# Fitting a minibinder to a bacterial Nudix hydrolase

How does a small helical protein grip a surface that mixes oily side chains with charges of both signs? That is the problem posed by this site on a bacterial Nudix hydrolase domain-containing protein. Nonpolar groups gain from burial, while charged groups give up water at a cost unless they find partners.

Target sequence: MPSNPELQSAAENVTIVDENNHVLGAVPRRQMREEKLCHRATYVFVFNSKGQLYVQERTLSKDIYPGYFEPVTGGVVAEGESYDVAAVRELAEELGIENTPLEPLFHFYFHNEDCKVWGRVYCCQYDGELTLQEEEVAGVILESPEEVLSNRFSRRYTPDSLIALERLMHFYAGN

Starting binder, 72 residues: LSKAFKDKIAFKLILSELNKVAKEQEKKGMSASLAKKIDDLQAALKDGIENGSGSPADLFSAYQAIVREAEQ

Here is the predicted structure of the unmutated complex.
């Protein structure tokens, strides 16, 4: 089934958890979306040396939030995969970023009528070239974190990533 | 990421949020006391961004106090 990436992605097994982030098992991604099951995802804030984030535009073929922007790179944690492994994998797949240390920051729970997710948030610094995965990433723009927050009503950002960014402000202010 | 880098991000985010509160309060008419607190915090945040002075935790607490006062 490699001729349609969305159908292949929808069949892949993803980790399902309870409300306390304990693993319950795994199901096809399509089932997770249809039943709105709680899953795990990674959220990596990728900064350049100027303090800007690589903000990606999701392709219109994405199964949730198609065409939205997000100030993070990451994705759903696959069956048998740890958060750390998933975060490294998603950076390599979506932006072509490799060999870049990730700093884990915090976990958070996000839910709305469309999804439930236990996220793990990371940051890293990267100033190199990007290789965008055409199936997942329609484009990338550079925005500072404060520009993202200022633009939240004029540009559609994924709501979970905005929550992660608001949490980041509290996290850095608490240090 | 260095502490200095993280602090600068925090200062910029706090300043952005404070500027939104200031704009809302100007529309409503604010007391001279609240106006001074906002002006002083804006200056401290700008100094933190430019020179690395101050503590993000202290300035965030000051921001939260301003928000609470504005909501009275």
């Amino acid at each position: 089934m490699p001729s349609n990436p969305e159908l292949q992605s929808a069949a892949e097994n993803v980790t399902i958890v309870d409300e306390n982030n304990h693993v319950l098992g795994a199901v096809p991604r399509r089932q997770m979306r249809e039943e709105k099951l709680c899953h795990r995802a990674t959220y990596v804030f990728v900064f350049n040396s100027k303090g800007q984030l690589y903000v990606q535009e999701r392709t219109l073929s994405k199964d949730i939030y198609p065409g939205y922007f997000e100030p993070v790179t990451g994705g759903v944690v696959a069956e048998g995969e740890s958060y750390d492994v998933a975060a490294v994998r998603e950076l390599a797949e979506e932006l072509g970023i490799e060999n870049t240390p990730l700093e884990p920051l915090f976990h958070f729970y996000f839910h709305n009528e469309d999804c439930k997710v236990w996220g793990r948030v990371y940051c890293c610094q990267y100033d190199g070239e990007l290789t965008l995965q055409e199936e997942e990433v329609a484009g990338v723009i550079l925005e500072s974190p404060e520009e993202v927050l200022s633009n939240r009503f004029s540009r559609r950002y994924t709501p979970d990533s905005l929550i992660a960014l608001e949490r980041l402000m509290h996290f850095y202010a608490g240090n | 990421l260095s502490k200095a880098f993280k602090d600068k991000i925090a200062f910029k985010l706090i300043l952005s949020e404070l500027n939104k509160v200031a704009k809302e309060q100007e529309k409503k008419g604010m007391s001279a006391s609240l106006a001074k607190k906002i002006d002083d915090l804006q200056a401290a945040l700008k100094d933190g961004i430019e020179n690395g002075s101050g503590s993000p935790a202290d300035l965030f607490s000051a921001y939260q106090a301003i928000v609470r006062e504005a909501e009275q």

The binder's first helix lies across target Phe47, Pro145, Leu149, Met169 and Tyr172, near charged Glu103, Glu146 and Arg152. Its third helix meets target His170 and Ala173. Every structure here is modeled, and every outcome is a prediction from that model, not a measurement. Substitutions are always in the binder, and each round builds on the current lead, the best design so far.

## Round 1

What happens on changing leucine 1 to tryptophan and lysine 12 to asparagine?

Result: The pair scores far below the starting design, with no reliable placement on the target. Leu1 rests against target Phe47, Cys123 and Gln125, and Lys12 against target Glu146. Added bulk or lost reach could be responsible.

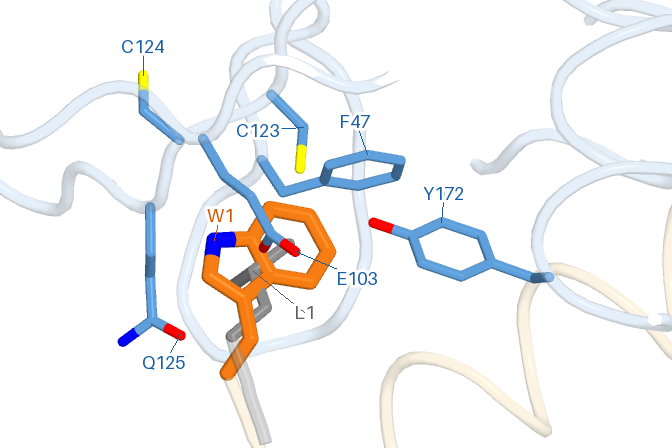
Leucine 1 to tryptophan near target Phe47, Cys123 and Gln125, with the old side chain gray, the new orange and target residues blue. Throughout, dashed lines are the polar contacts of just the one model drawn; only those that persist from model to model count as bonds in the text.

## Round 2

What about lysine 6 to glutamate, a charge reversal?

Result: This is expected to help, and it becomes the current lead. Position 6 still touches target Tyr172, but trades its salt bridge with target Glu103 for a like-charge approach. The backbone of binder Leu1 gains a hydrogen bond to Glu103, which may compensate.

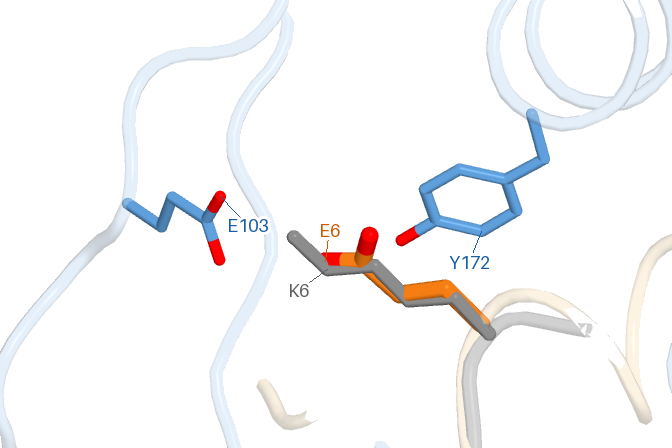
Lysine 6 to glutamate beside target Glu103 and Tyr172.

## Round 3

How does leucine 1 to glutamine fare?

Result: It scores far below the current lead, and the model cannot settle on a complex. A polar amide may poorly replace leucine's packing against target Phe47 and Cys123, at least in this sequence.

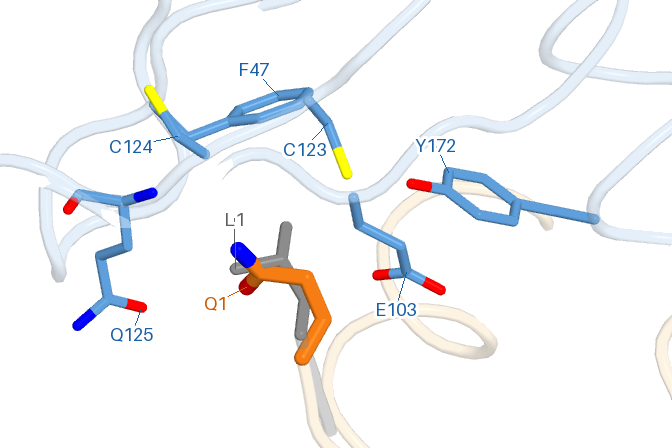
Leucine 1 to glutamine near target Phe47, Glu103 and Cys123.

## Round 4

Suppose we change leucine 1 to glutamate and phenylalanine 60 to glutamate?

Result: These are expected to hurt badly, and no dependable pose emerges. Both put charge where nonpolar groups pack, the first near target Glu103, the second against target His170 and Ala173. Either could be costly.

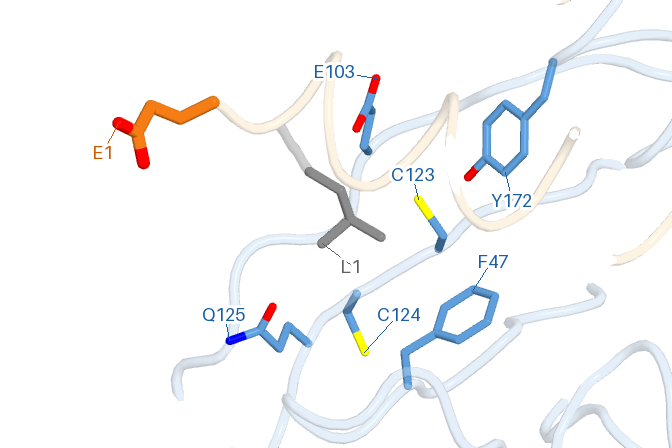
Leucine 1 to glutamate, laid onto the earlier design's pose, near target Phe47 and Glu103.

## Round 5

What follows from phenylalanine 5 to leucine with alanine 10 to isoleucine?

Result: The variant scores below the current lead. Phe5 packs against target Phe47 and Gly51, whereas Leu5 only grazes that region. Ile10 extends beyond target Tyr172 to Met169 and Ala173, but binder Ser16 and Glu17 lose their bonds to target Ser150 and Arg152, suggesting a shifted helix.

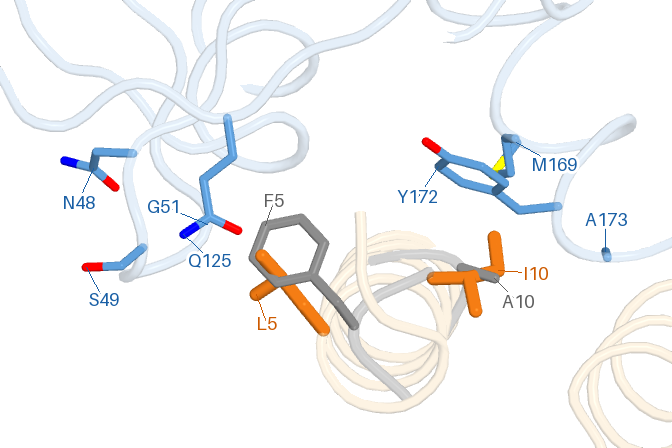
Phenylalanine 5 to leucine and alanine 10 to isoleucine, with target Gly51, Met169, Tyr172 and Ala173.

## Round 6

And alanine 10 to lysine with glutamate 17 to alanine?

Result: A large drop in predicted binding follows, leaving the pose uncertain. Lysine may crowd target Tyr172, while alanine cannot reproduce Glu17's salt bridge with target Arg152.

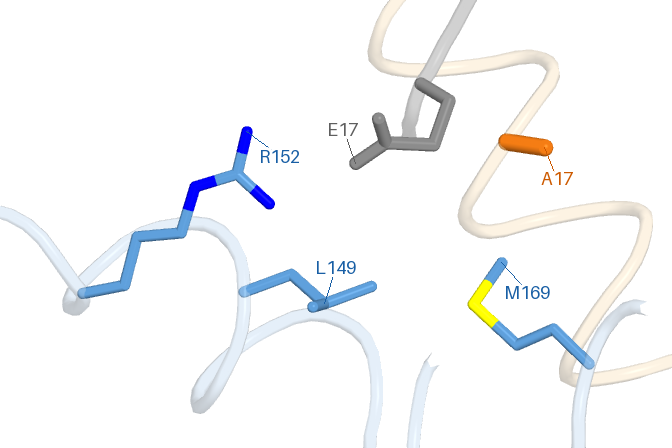
Glutamate 17 to alanine near target Leu149, Arg152 and Met169.

## Round 7

What if leucine 1 to glutamine accompanies lysine 20 to arginine?

Result: Together they score above the current lead, and both are carried forward. Gln1 gives up leucine's packing but retains the backbone hydrogen bond to target Glu103. Arg20, like lysine, sits near the like-charged target Arg152, and binder Ser16 gains a hydrogen bond to the target Glu146 backbone. Only Arg20 distinguishes this variant from round 3, yet its contacts do not explain the rescue.

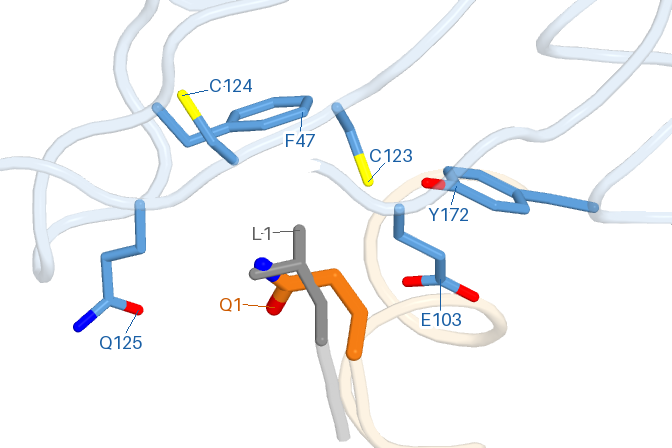
Leucine 1 to glutamine among target Phe47, Glu103, Cys123 and Gln125.

## Round 8

How about alanine 10 to threonine and glutamate 17 to proline?

Result: This pairing is expected to hurt greatly and yields no trustworthy complex. Threonine adds a branch against target Tyr172 and Ala173. Proline removes the salt bridge to target Arg152 and, lacking a backbone NH, may disrupt the helix.

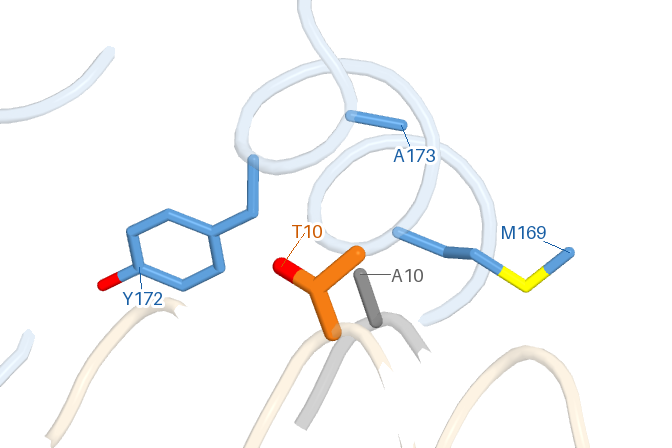
Alanine 10 to threonine beside target Met169, Tyr172 and Ala173.

## Round 9

What does leucine 13 to phenylalanine do?

Result: It scores far below the current lead, with no convincing pose. Leu13 nestles among target Pro145, Glu146, Leu149 and Met169, a space probably too tight for a rigid ring.

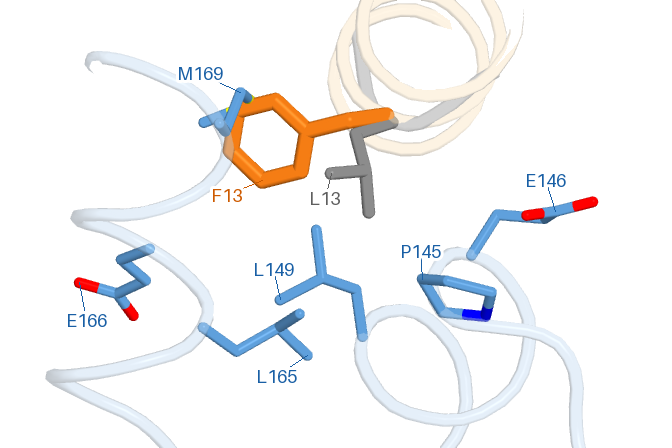
Leucine 13 to phenylalanine, laid onto the earlier design's pose, among target Pro145, Leu149 and Met169.

## Round 10

What comes of aspartate 7 to isoleucine and phenylalanine 60 to tyrosine?

Result: The variant scores about level with the current lead, which stays. Asp7 only brushes target Tyr172, and Ile7 makes no lasting contact. Tyr60 preserves the ring's packing and adds a hydrogen bond to target His170, perhaps merely replacing one to water.

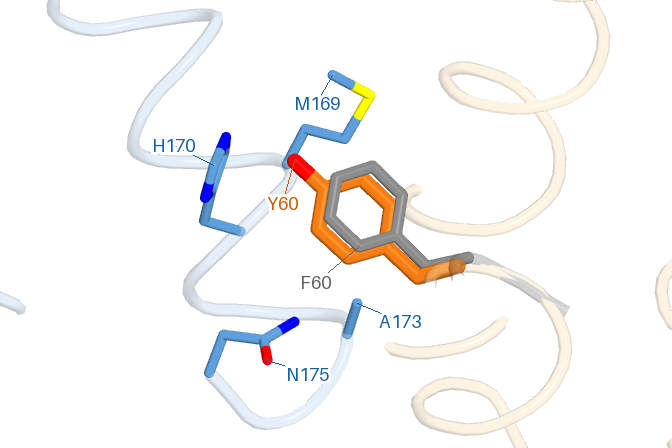
Phenylalanine 60 to tyrosine beside target Met169, His170, Ala173 and Asn175.

## Round 11

Now, what of leucine 13 to phenylalanine with arginine 20 to lysine?

Result: Predicted binding falls steeply, and the binder finds no clear placement. Phe13 alone does the same, so we learn little about lysine near target Arg152.

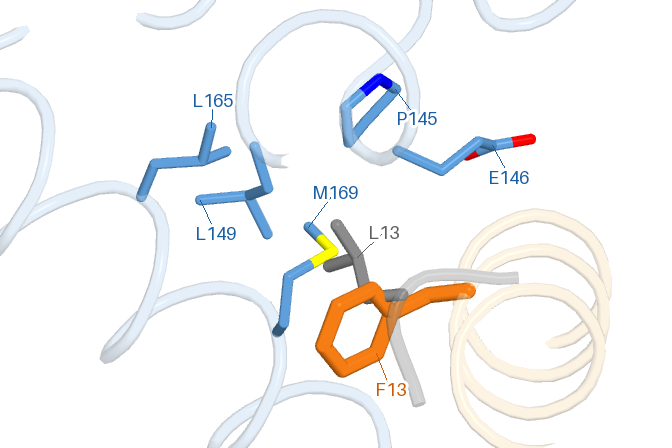
Leucine 13 to phenylalanine near target Pro145, Leu149 and Met169.

## Round 12

Where do glutamate 6 to lysine and phenylalanine 60 to methionine take us?

Result: They are expected to help, and this becomes the current lead. Lys6 restores the salt bridge with target Glu103, while binder Gln1 trades its hydrogen bond there for packing against target Cys123. Flexible Met60 still covers target Met169, His170 and Ala173, though no longer Asn175. Neither substitution is isolated, and round 2 cautions against crediting the salt bridge.

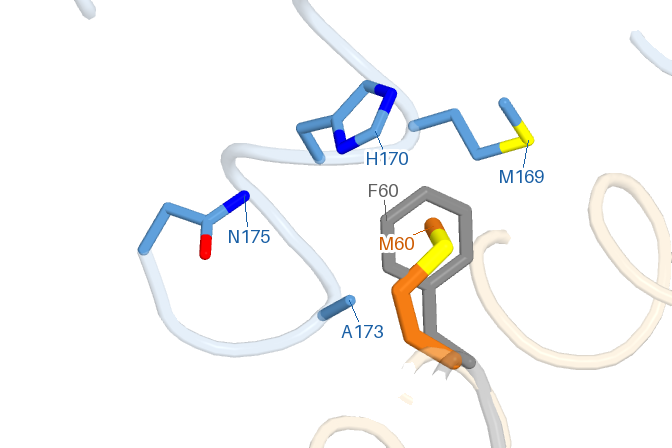
Phenylalanine 60 to methionine against target Met169, His170 and Ala173.

## Round 13

What about isoleucine 14 to valine with methionine 60 to alanine?

Result: The pair scores far below the current lead. Val14 keeps the contact with target Met169, but Ala60 loses Met169 and His170 and scarcely reaches Ala173. That lost packing is the likelier cause.

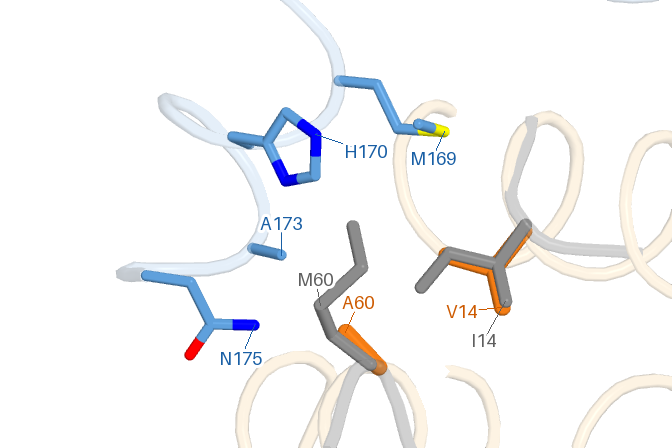
Methionine 60 to alanine and isoleucine 14 to valine, with target Met169, His170 and Ala173.

## Round 14

How does leucine 13 to isoleucine, its isomer, compare?

Result: It is expected to hurt severely. Ile13 still touches target Pro145, Glu146 and Met169, but both it and binder Glu17 lose target Leu149. New hydrogen bonds from binder Gln1 and Ser16 do not compensate, so the position of the branch appears to matter.

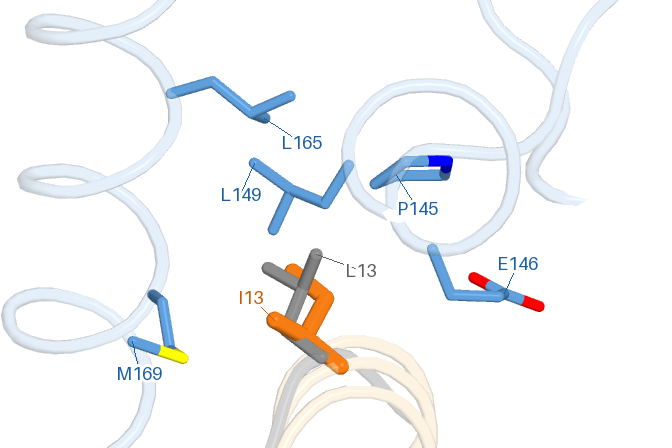
Leucine 13 to isoleucine among target Pro145, Glu146, Leu149 and Met169.

## Round 15

Suppose we change isoleucine 14 to leucine and glutamate 17 to phenylalanine?

Result: The design scores far below the current lead, and its docking is unresolved. Both original residues touch target Met169. Phenylalanine also forfeits the salt bridge to target Arg152, a plausible but unisolated cause.

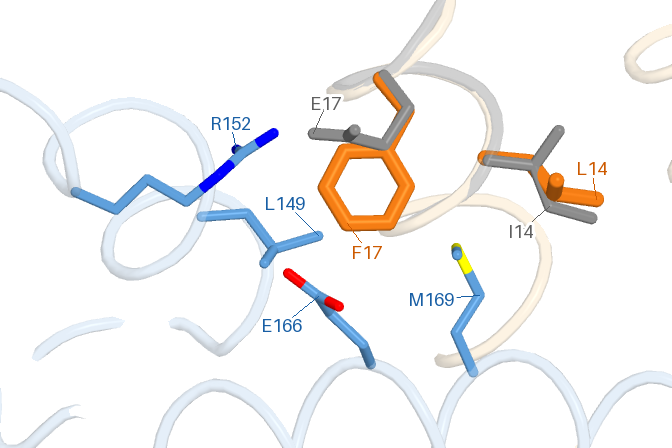
Glutamate 17 to phenylalanine and isoleucine 14 to leucine, laid onto the earlier design's pose, near target Arg152 and Met169.

## Round 16

What happens with lysine 12 to glutamine plus leucine 13 to phenylalanine?

Result: These are expected to hurt heavily, with no credible complex. Glutamine removes a positive charge beside target Glu146, but the ring at position 13 may suffice to explain the loss.

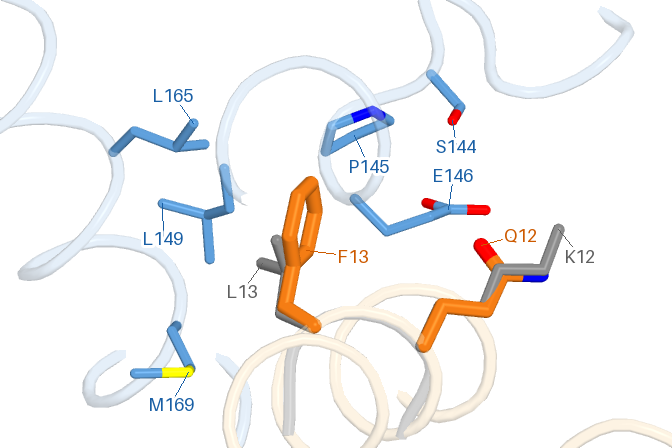
Leucine 13 to phenylalanine and lysine 12 to glutamine, laid onto the earlier design's pose, near target Glu146 and Leu149.

## Round 17

And serine 16 to aspartate?

Result: It scores far below the current lead, without a stable predicted pose. Ser16 hydrogen-bonds to the backbone of target Glu146. Aspartate lacks serine's hydroxyl donor and probably repels the glutamate side chain.

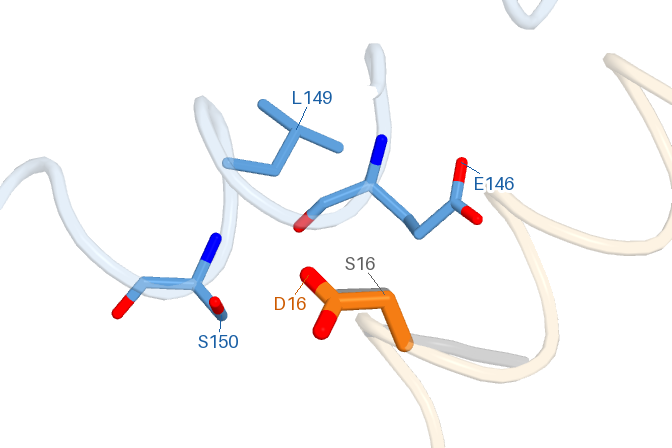
Serine 16 to aspartate, laid onto the earlier design's pose, near target Glu146, Leu149 and Ser150.

## What this target wants

The best design comes from round 12. It scores far above the start, has a confidently predicted interface, and differs at Gln1, Arg20 and Met60.

Final binder: QSKAFKDKIAFKLILSELNRVAKEQEKKGMSASLAKKIDDLQAALKDGIENGSGSPADLMSAYQAIVREAEQ

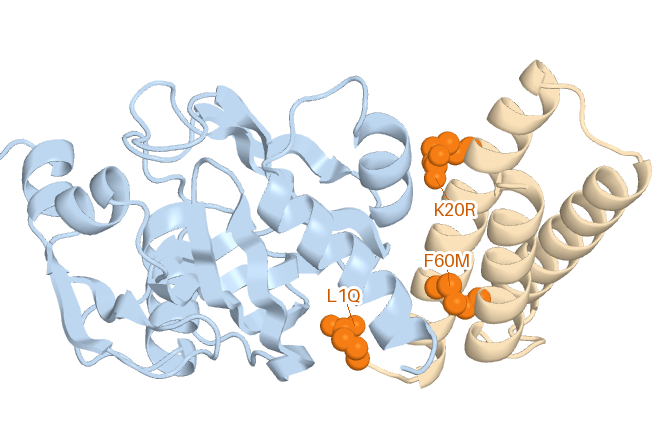
The final complex, target pale blue and binder pale orange, with side chains that differ from the start as orange spheres.

The predictions favor a closely fitted nonpolar center on the binder: leucine at 13 against target Leu149 and Met169, supported by Phe5, Ile9 and a small Ala10 along target Phe47, Pro145 and Tyr172. Binder position 60 suits a sizable uncharged side chain, such as methionine or an aromatic, over target His170 and Ala173.

Around that center, they favor the binder's Ser16 hydroxyl beside target Glu146 and its Glu17 facing target Arg152. Binder positions 1 and 6 depend on context: glutamine at 1 scores well only alongside Arg20, and either charge at 6 appears in an improved design.

They argue against phenylalanine or isoleucine at 13 and aspartate at 16. Less certainly, because these come only in pairs, they discourage enlarging Ala10, replacing Glu17, and putting alanine or glutamate at 60.